# Mutating a minibinder against a DUF2314 domain-containing protein

The target was a DUF2314 domain-containing protein from Pseudomonadota.

Target sequence: MMKFALMLLPLFSGLSYAAEKIADKHQMVNVQDKNMAMAMEKARSTLDSFLAMSRNPPAGATGFKLKVMMSDDNGVEHFWMSPFKEVNSGFAGILANEPKVVKSVEWGKFYVFKREQISDWGYERDGKQMGSFTVCALFKSMPKDEVARYKKDYGFTCES

Starting binder sequence: MTTKELIEKIEKIIKFVEEEIKKEKNEELKKVLKEMREALKILLEIVKEDGKDAARWIKAMGMNLKELYAKYKELTGDDSFDYYFQ

Computed backbone of the complex, before any changes:
């Protein structure tokens, strides 16, 4: 065990990166809501186009992320994973939201997940939030002034 | 450190963990070692694909390894590596 720990030290030397923290609503996936179900279906049916774009981003496109369903004995919660990579076993991503329900996961750690766990996708282009269909679905049940603030602060248009 | 040097280092660590798994008789500690091996294999795959973004993923791996070290301490009572996981 002592040799194992010593071999890991050079990997962590000189690293000073803050994990990404995404402020948009991550717990707001209600599967009983028809608008939410349509949003998740839109995301899943367009996922391949999104993934192709993420491999070869157009100018001005950044912040490619996946929303991922996770669960434990405490319940089900959906998390933004940013950044993410396609890997042989599915996907790997760095958890970008503070957990509120699922206690077995932690902000800033990476996790492996399968395509079937993906419930949304998103990216930013020229200050505008693209995709994020589940957040836009939630806006339909929120106070209008709160929605207007989110659209202004985070660039949501919700037009596609 | 170059991307090639990083890959070689990760490969060496994976081999070391695989040897420790073979030696380990405690099933819970063996499970911890296997989890470390799988996480390192994923990191290796990411670095081979895009070594320039490796620092962010290595930092995230450090978070995962901190959790695994906590399990190791619980199982063994050995806190001699606390300095490296603060």

Every structure and outcome here came from prediction, and none was measured.

## R56V and W57S

Predicted affinity for the target following R56V and W57S fell sharply from that of the starting design. Consider what the binder's Trp57 had covered: the target's Pro83, Phe84, Lys85, Ala92, Gly93, Ile94 and Phe110. Serine probably could not replace so broad a ring, but Arg56 changed too, and the mutant could not be placed reliably on the target. The start remained the working design.

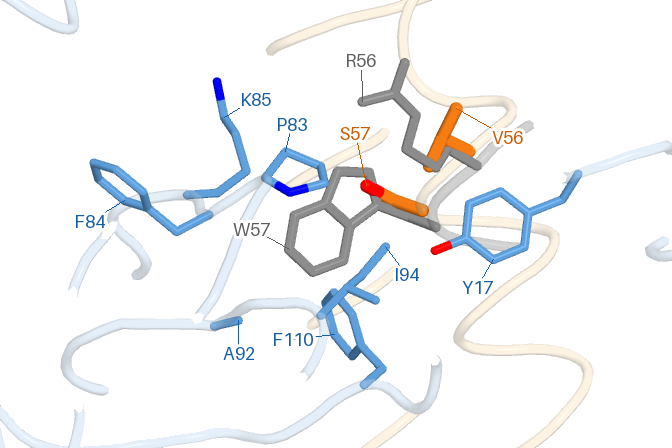
W57S and R56V near the target's Pro83, Ile94 and Phe110, with old side chains gray, new ones orange and target residues blue. Here and below, any dashes link polar atoms that lie close in one sampled model; the text goes by what most predictions agree on, which may be fewer bonds.

## F16H, E49D and A60E

F16H, E49D and A60E were expected to lower affinity. The binder's Asp49 gained a salt bridge to target Lys85, while His16 traded target Lys3 and Met7 for Phe4. Glu60 kept alanine's contact with target Ile94 but lost Phe110, and its charge may have suited that greasy patch poorly.

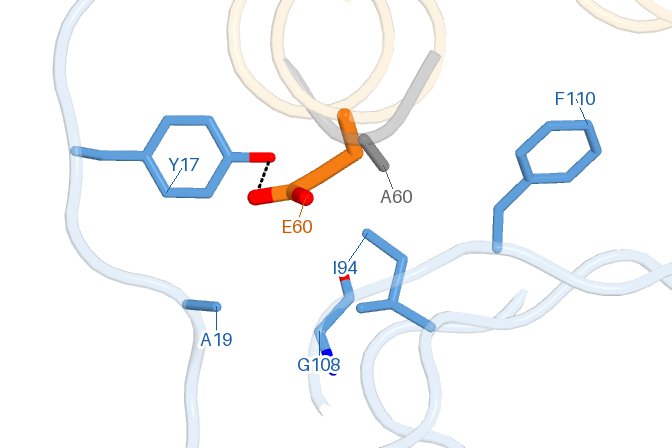
A60E beside the target's Tyr17, Ile94 and Phe110.

## M1A and F81Y

M1A and F81Y yielded a binder predicted to grip about as firmly as the working design. Binder position 1 made no lasting contact either way. Tyr81 gained a hydrogen bond to the backbone of target Met2 but let go of Ala5, perhaps an even trade. Neither mutation was kept.

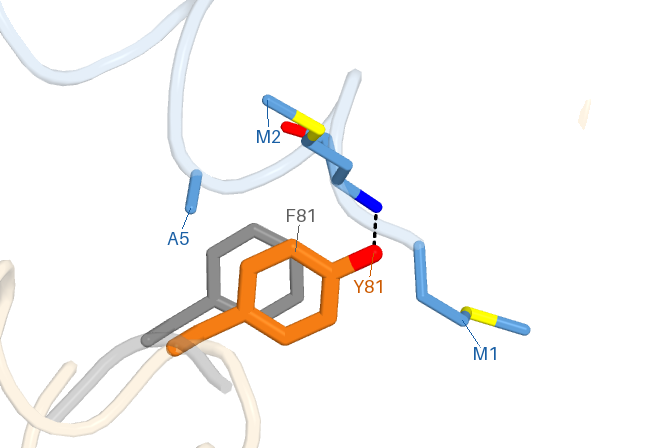
F81Y beside the target's Met1, Met2 and Ala5.

## A39Y and A55G

Following A39Y and A55G, predicted affinity increased, and both entered the working design. The binder's Tyr39 lay against target Phe110, as alanine had, plausibly offering that ring more surface. Position 55 only grazed the target before and after. Elsewhere, binder Glu45 gained a hydrogen bond to target Asn88, and Glu49 a salt bridge to target Lys85, so the tyrosine could not take sole credit.

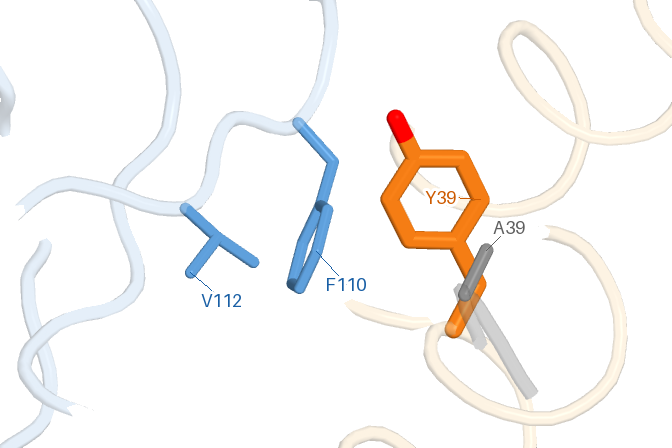
A39Y beside the target's Phe110 and Val112.

## I58R, E67L and F85M

I58R, E67L and F85M were expected to lower affinity greatly. The binder's Arg58 hydrogen-bonded to the target backbone at Pro10 and Leu11, but brought a charge among leucines. Leu67 gave up the salt bridge to target Lys109, and Met85 lost phenylalanine's hold on target Ala5 and Leu8. Any of the three could have hurt.

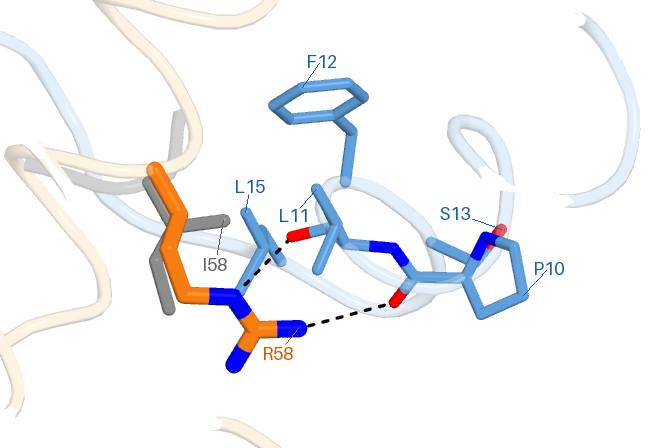
I58R beside the target's Pro10, Leu11 and Leu15.

## N64Y and F81Q

N64Y and F81Q yielded a mutant predicted to grip less firmly. The binder's Asn64 had hydrogen-bonded to the backbone of target Phe110; tyrosine still touched that residue but lost the bond. Gln81 came away from target Lys3 and Ala5. The whole binder also shifted, making the cost hard to assign.

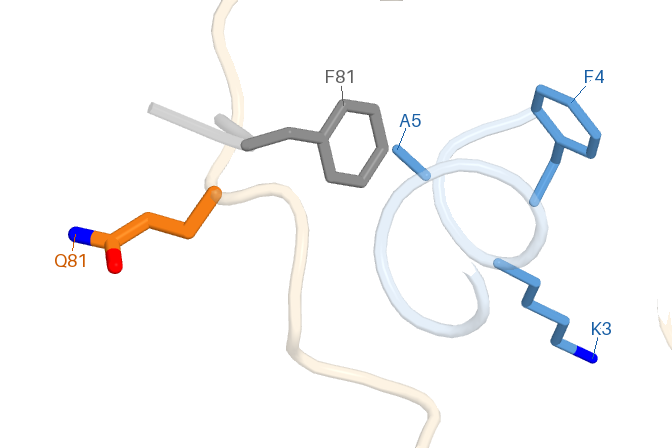
F81Q beside the target's Lys3, Phe4 and Ala5.

## I58F and F85Y

Computed affinity following I58F and F85Y decreased. Both binder positions changed partners: Phe58 moved from target Leu15 to Pro10 and Leu11, and Tyr85 from target Ala5 and Leu8 to Leu9 and Phe12. Binder Glu49 also lost its salt bridge to target Lys85, which may have contributed.

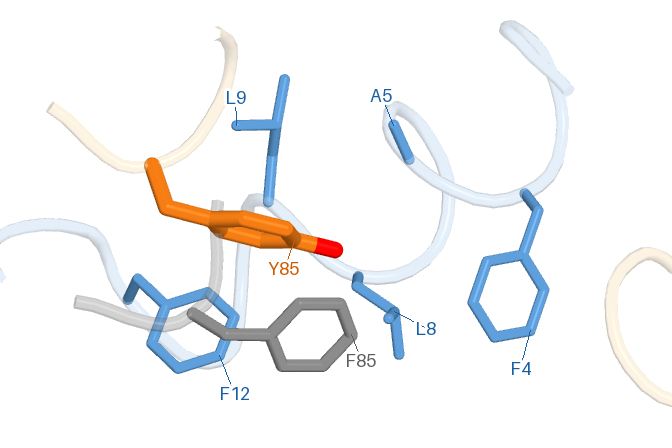
F85Y near the target's Ala5, Leu8, Leu9 and Phe12, with the old binder overlaid on the new pose.

## F16Y, M36P, I58L and M63Q

F16Y, M36P, I58L and M63Q were expected to reduce affinity. The contacts explained little, since all four positions still touched the target. Notice, though, that Pro36 sat in the binder's second helix, against target Phe4. Proline cannot donate a backbone hydrogen bond and may have strained that helix.

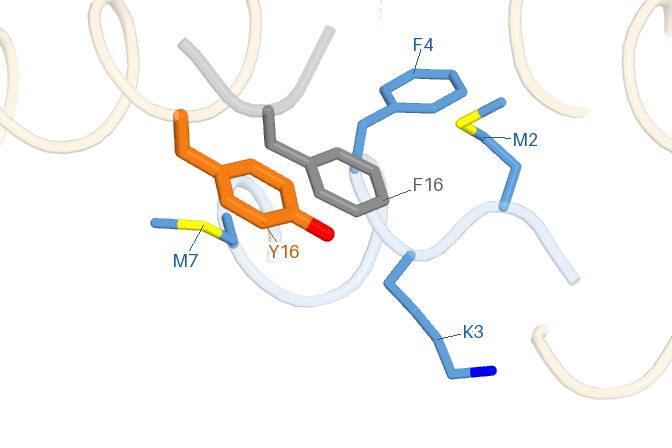
F16Y beside the target's Lys3, Phe4 and Met7.

## K12E, L43F and Q86V

K12E, L43F and Q86V yielded a binder predicted to grip more firmly, and all three were carried forward. Curiously, none of the new side chains touched the target consistently. The benefit may have been indirect: binder Ile42 regained contact with target Val112, and binder Asp53 settled against target Pro83.

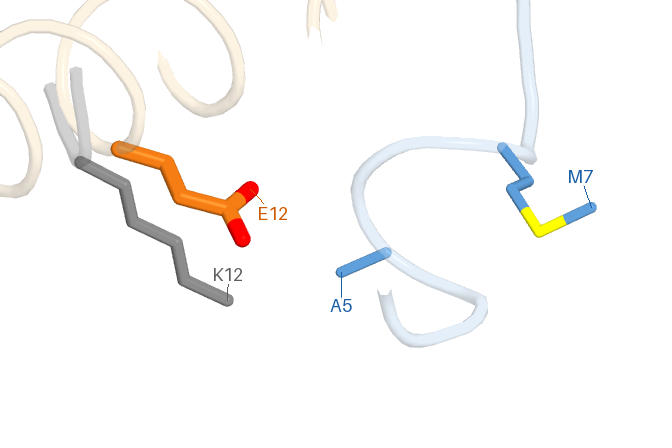
K12E with the target's Ala5 and Met7.

## E12R, I58Y, N64Y and Y83V

Following E12R, I58Y, N64Y and Y83V, predicted affinity dropped far below that of the new working design. The binder's Tyr64 lost target Lys109 and Phe110, backbone hydrogen bond included. Tyr58 kept target Leu15 but lost Phe12, and Val83 left target Met7, which Arg12 only brushed. These losses probably added up.

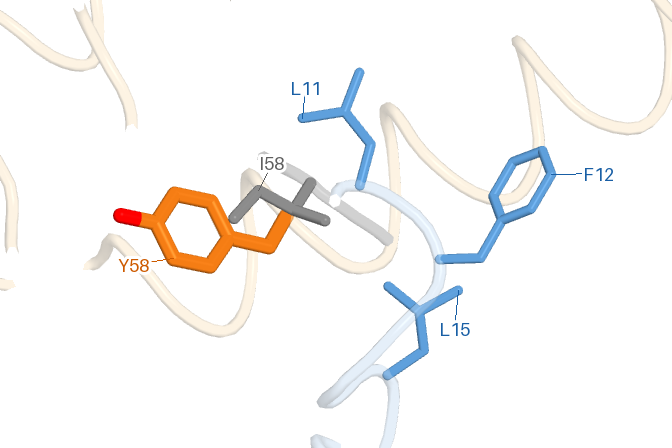
I58Y beside the target's Leu11, Phe12 and Leu15.

## L6F, F43I and A60I

L6F, F43I and A60I were expected to lower affinity sharply. That was despite new contacts from the binder's Phe6 and Ile43 to target Leu11 and Phe12, respectively. Ile60 reached target Tyr17 but lost Phe110, and the binder moved, suggesting that a branched side chain was too bulky where alanine had fitted.

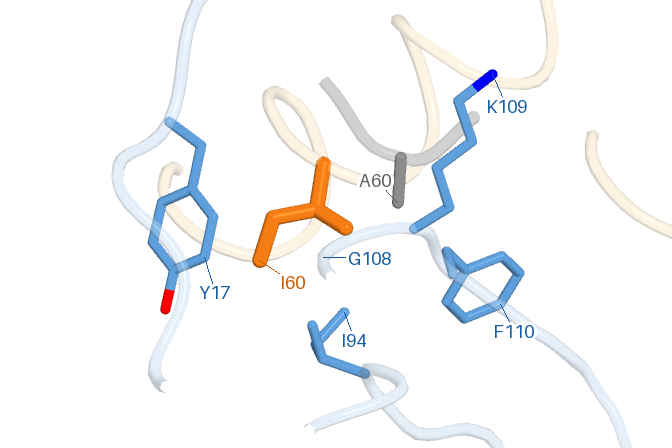
A60I beside the target's Tyr17, Ile94 and Phe110.

## E45Y, R56Q and N64Y

E45Y, R56Q and N64Y yielded a mutant modelled to grip far less firmly. Each removed a polar link to the target: Glu45's hydrogen bond to the backbone of Asn88, Arg56's salt bridge to Glu20, and Asn64's hydrogen bond to the backbone of Phe110. The binder's new side chains at most skimmed the surface.

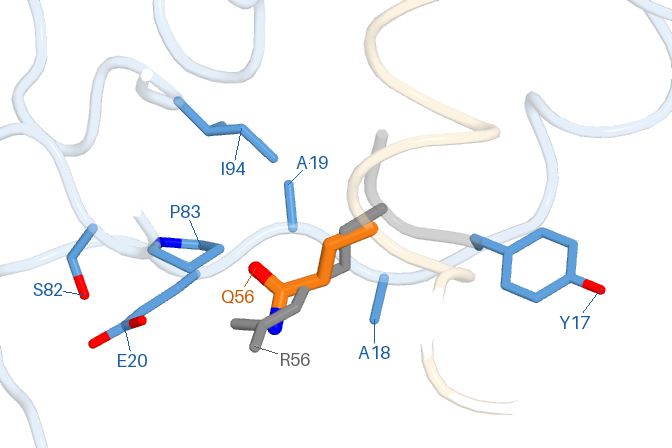
R56Q near the target's Glu20, Pro83 and Ile94.

## E45Q, A60Y and Y83E

Predicted affinity following E45Q, A60Y and Y83E decreased steeply. The binder's Gln45 still bonded to the target backbone, but Glu83 lost target Met7. Tyr60 spread over target Tyr17, Ala19, Pro83 and Ile94 while losing Phe110, just as glutamate and isoleucine had. Alanine's small size perhaps let the third helix lie close.

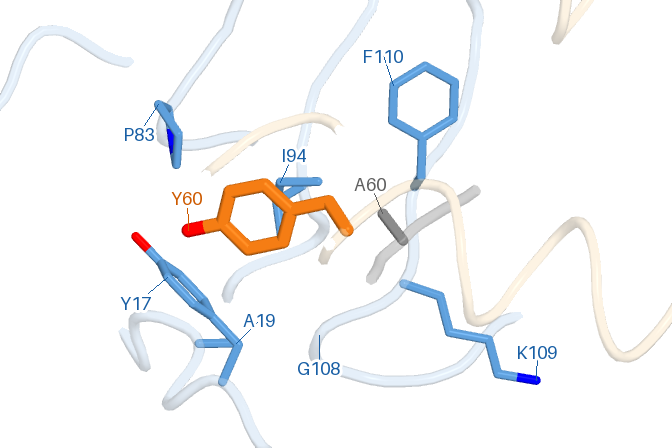
A60Y among the target's Tyr17, Pro83, Ile94 and Phe110.

## E12V, F43Y, D50E and N64A

E12V, F43Y, D50E and N64A were expected to weaken binding. In a shifted pose, the binder's Val12 stayed off the target, Tyr43 bonded to the backbone of target Leu11, and Glu50 preserved the salt bridge to target Lys85. Ala64, however, lacked the hydrogen bond to target Phe110. Small and large replacements had now both lost it, which pointed to asparagine's amide as the useful feature.

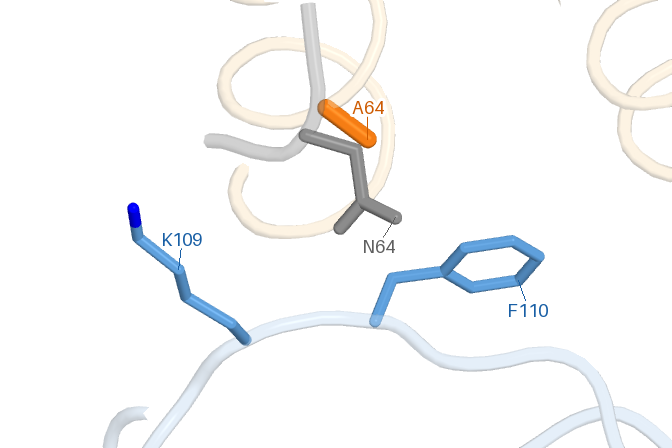
N64A beside the target's Lys109 and Phe110.

## K52R, I58V, Y83G and F85I

K52R, I58V, Y83G and F85I yielded a binder with a looser predicted grip. Its Arg52 made no lasting contact, and Ile85 kept target Phe12. But the shorter Val58 no longer reached target Phe12 or Leu15, and Gly83 lost target Met7, so thinner hydrophobic packing was a plausible cause.

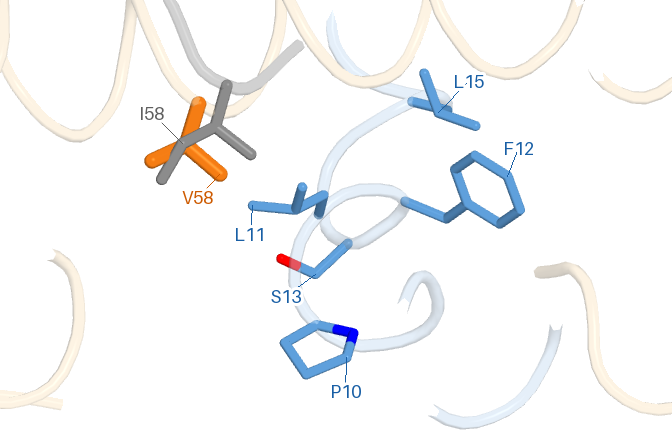
I58V near the target's Leu11, Phe12 and Leu15.

## K9R, E45V, I58P and L65Y

Following K9R, E45V, I58P and L65Y, computed affinity fell a long way. The binder shifted, with Arg9 out of contact and Val45 lacking the hydrogen bond to target Asn88. Pro58 and Tyr65 both came off target Phe12, and the proline may also have distorted the third helix.

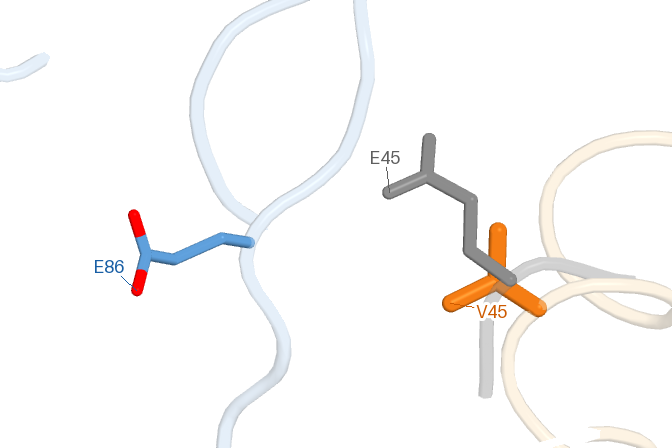
E45V near the target's Glu86, with the old binder overlaid on the new pose.

## K9D, E35S, R56F and M61I

K9D, E35S, R56F and M61I were expected to raise affinity, and all four were kept. The binder's Phe56 gave up arginine's salt bridge to target Glu20 and lay against Tyr17, Pro83 and Ile94, a largely nonpolar patch that plausibly suited a ring. Ile61 retained target Phe110, while Asp9 and Ser35 made little or no contact. The binder also moved, bringing its Glu38 and Tyr39 onto target Val112, so no single mutation could be credited.

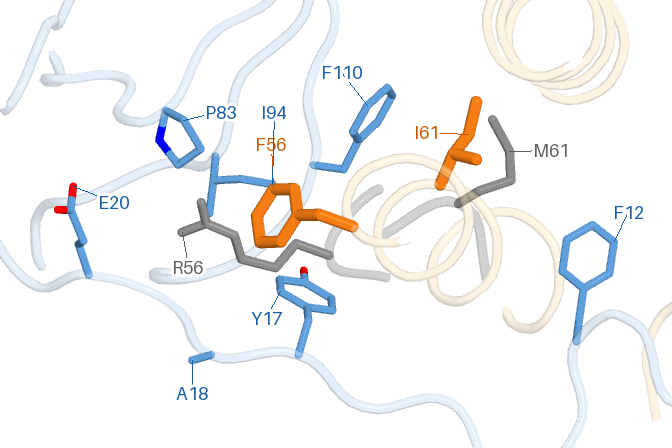
R56F and M61I near the target's Tyr17, Pro83, Ile94 and Phe110.

## The final design

That last mutant was the best overall, predicted to bind far better than the start. It carried K9D, K12E, E35S, A39Y, L43F, A55G, R56F, M61I and Q86V.

Final binder sequence: MTTKELIEDIEEIIKFVEEEIKKEKNEELKKVLKSMREYLKIFLEIVKEDGKDAGFWIKAIGMNLKELYAKYKELTGDDSFDYYFV

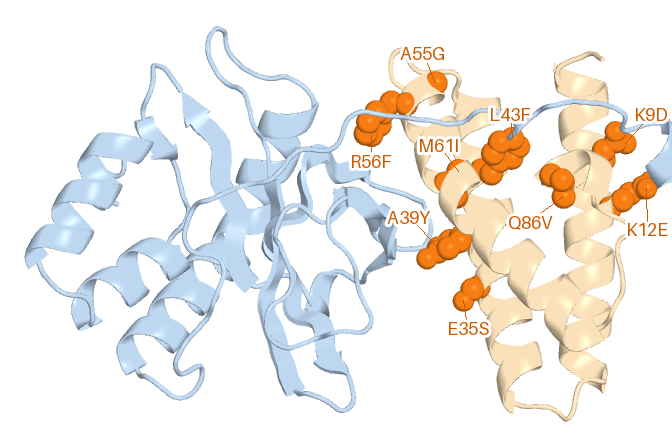
The final complex, with the target pale blue, the binder pale orange and side chains that differ from the start as orange spheres.

So what did this target want? The predictions favored a nonpolar face against its strands: the binder's broad Trp57, aromatic rings at 39 and 56, and Ile42 and Ile61, together covering target Pro83, Ile94, Phe110 and Val112. In the final pose, binder Phe43, Leu65 and Phe85 gathered around target Phe12.

Around that face, they favored polar anchors: binder Asn64 and Glu45 bonding to the target backbone at Phe110 and Asn88, and binder Glu49 and Glu67 pairing with target Lys85 and Lys109.

They disfavored enlarging the binder's Ala60, putting proline in its helices, and replacing its Glu45, Trp57, Ile58 or Asn64. Because mutations always came in groups, these preferences were inferences, best supported where different replacements told the same story: glutamate at 45, isoleucine at 58, a small alanine at 60 and asparagine at 64.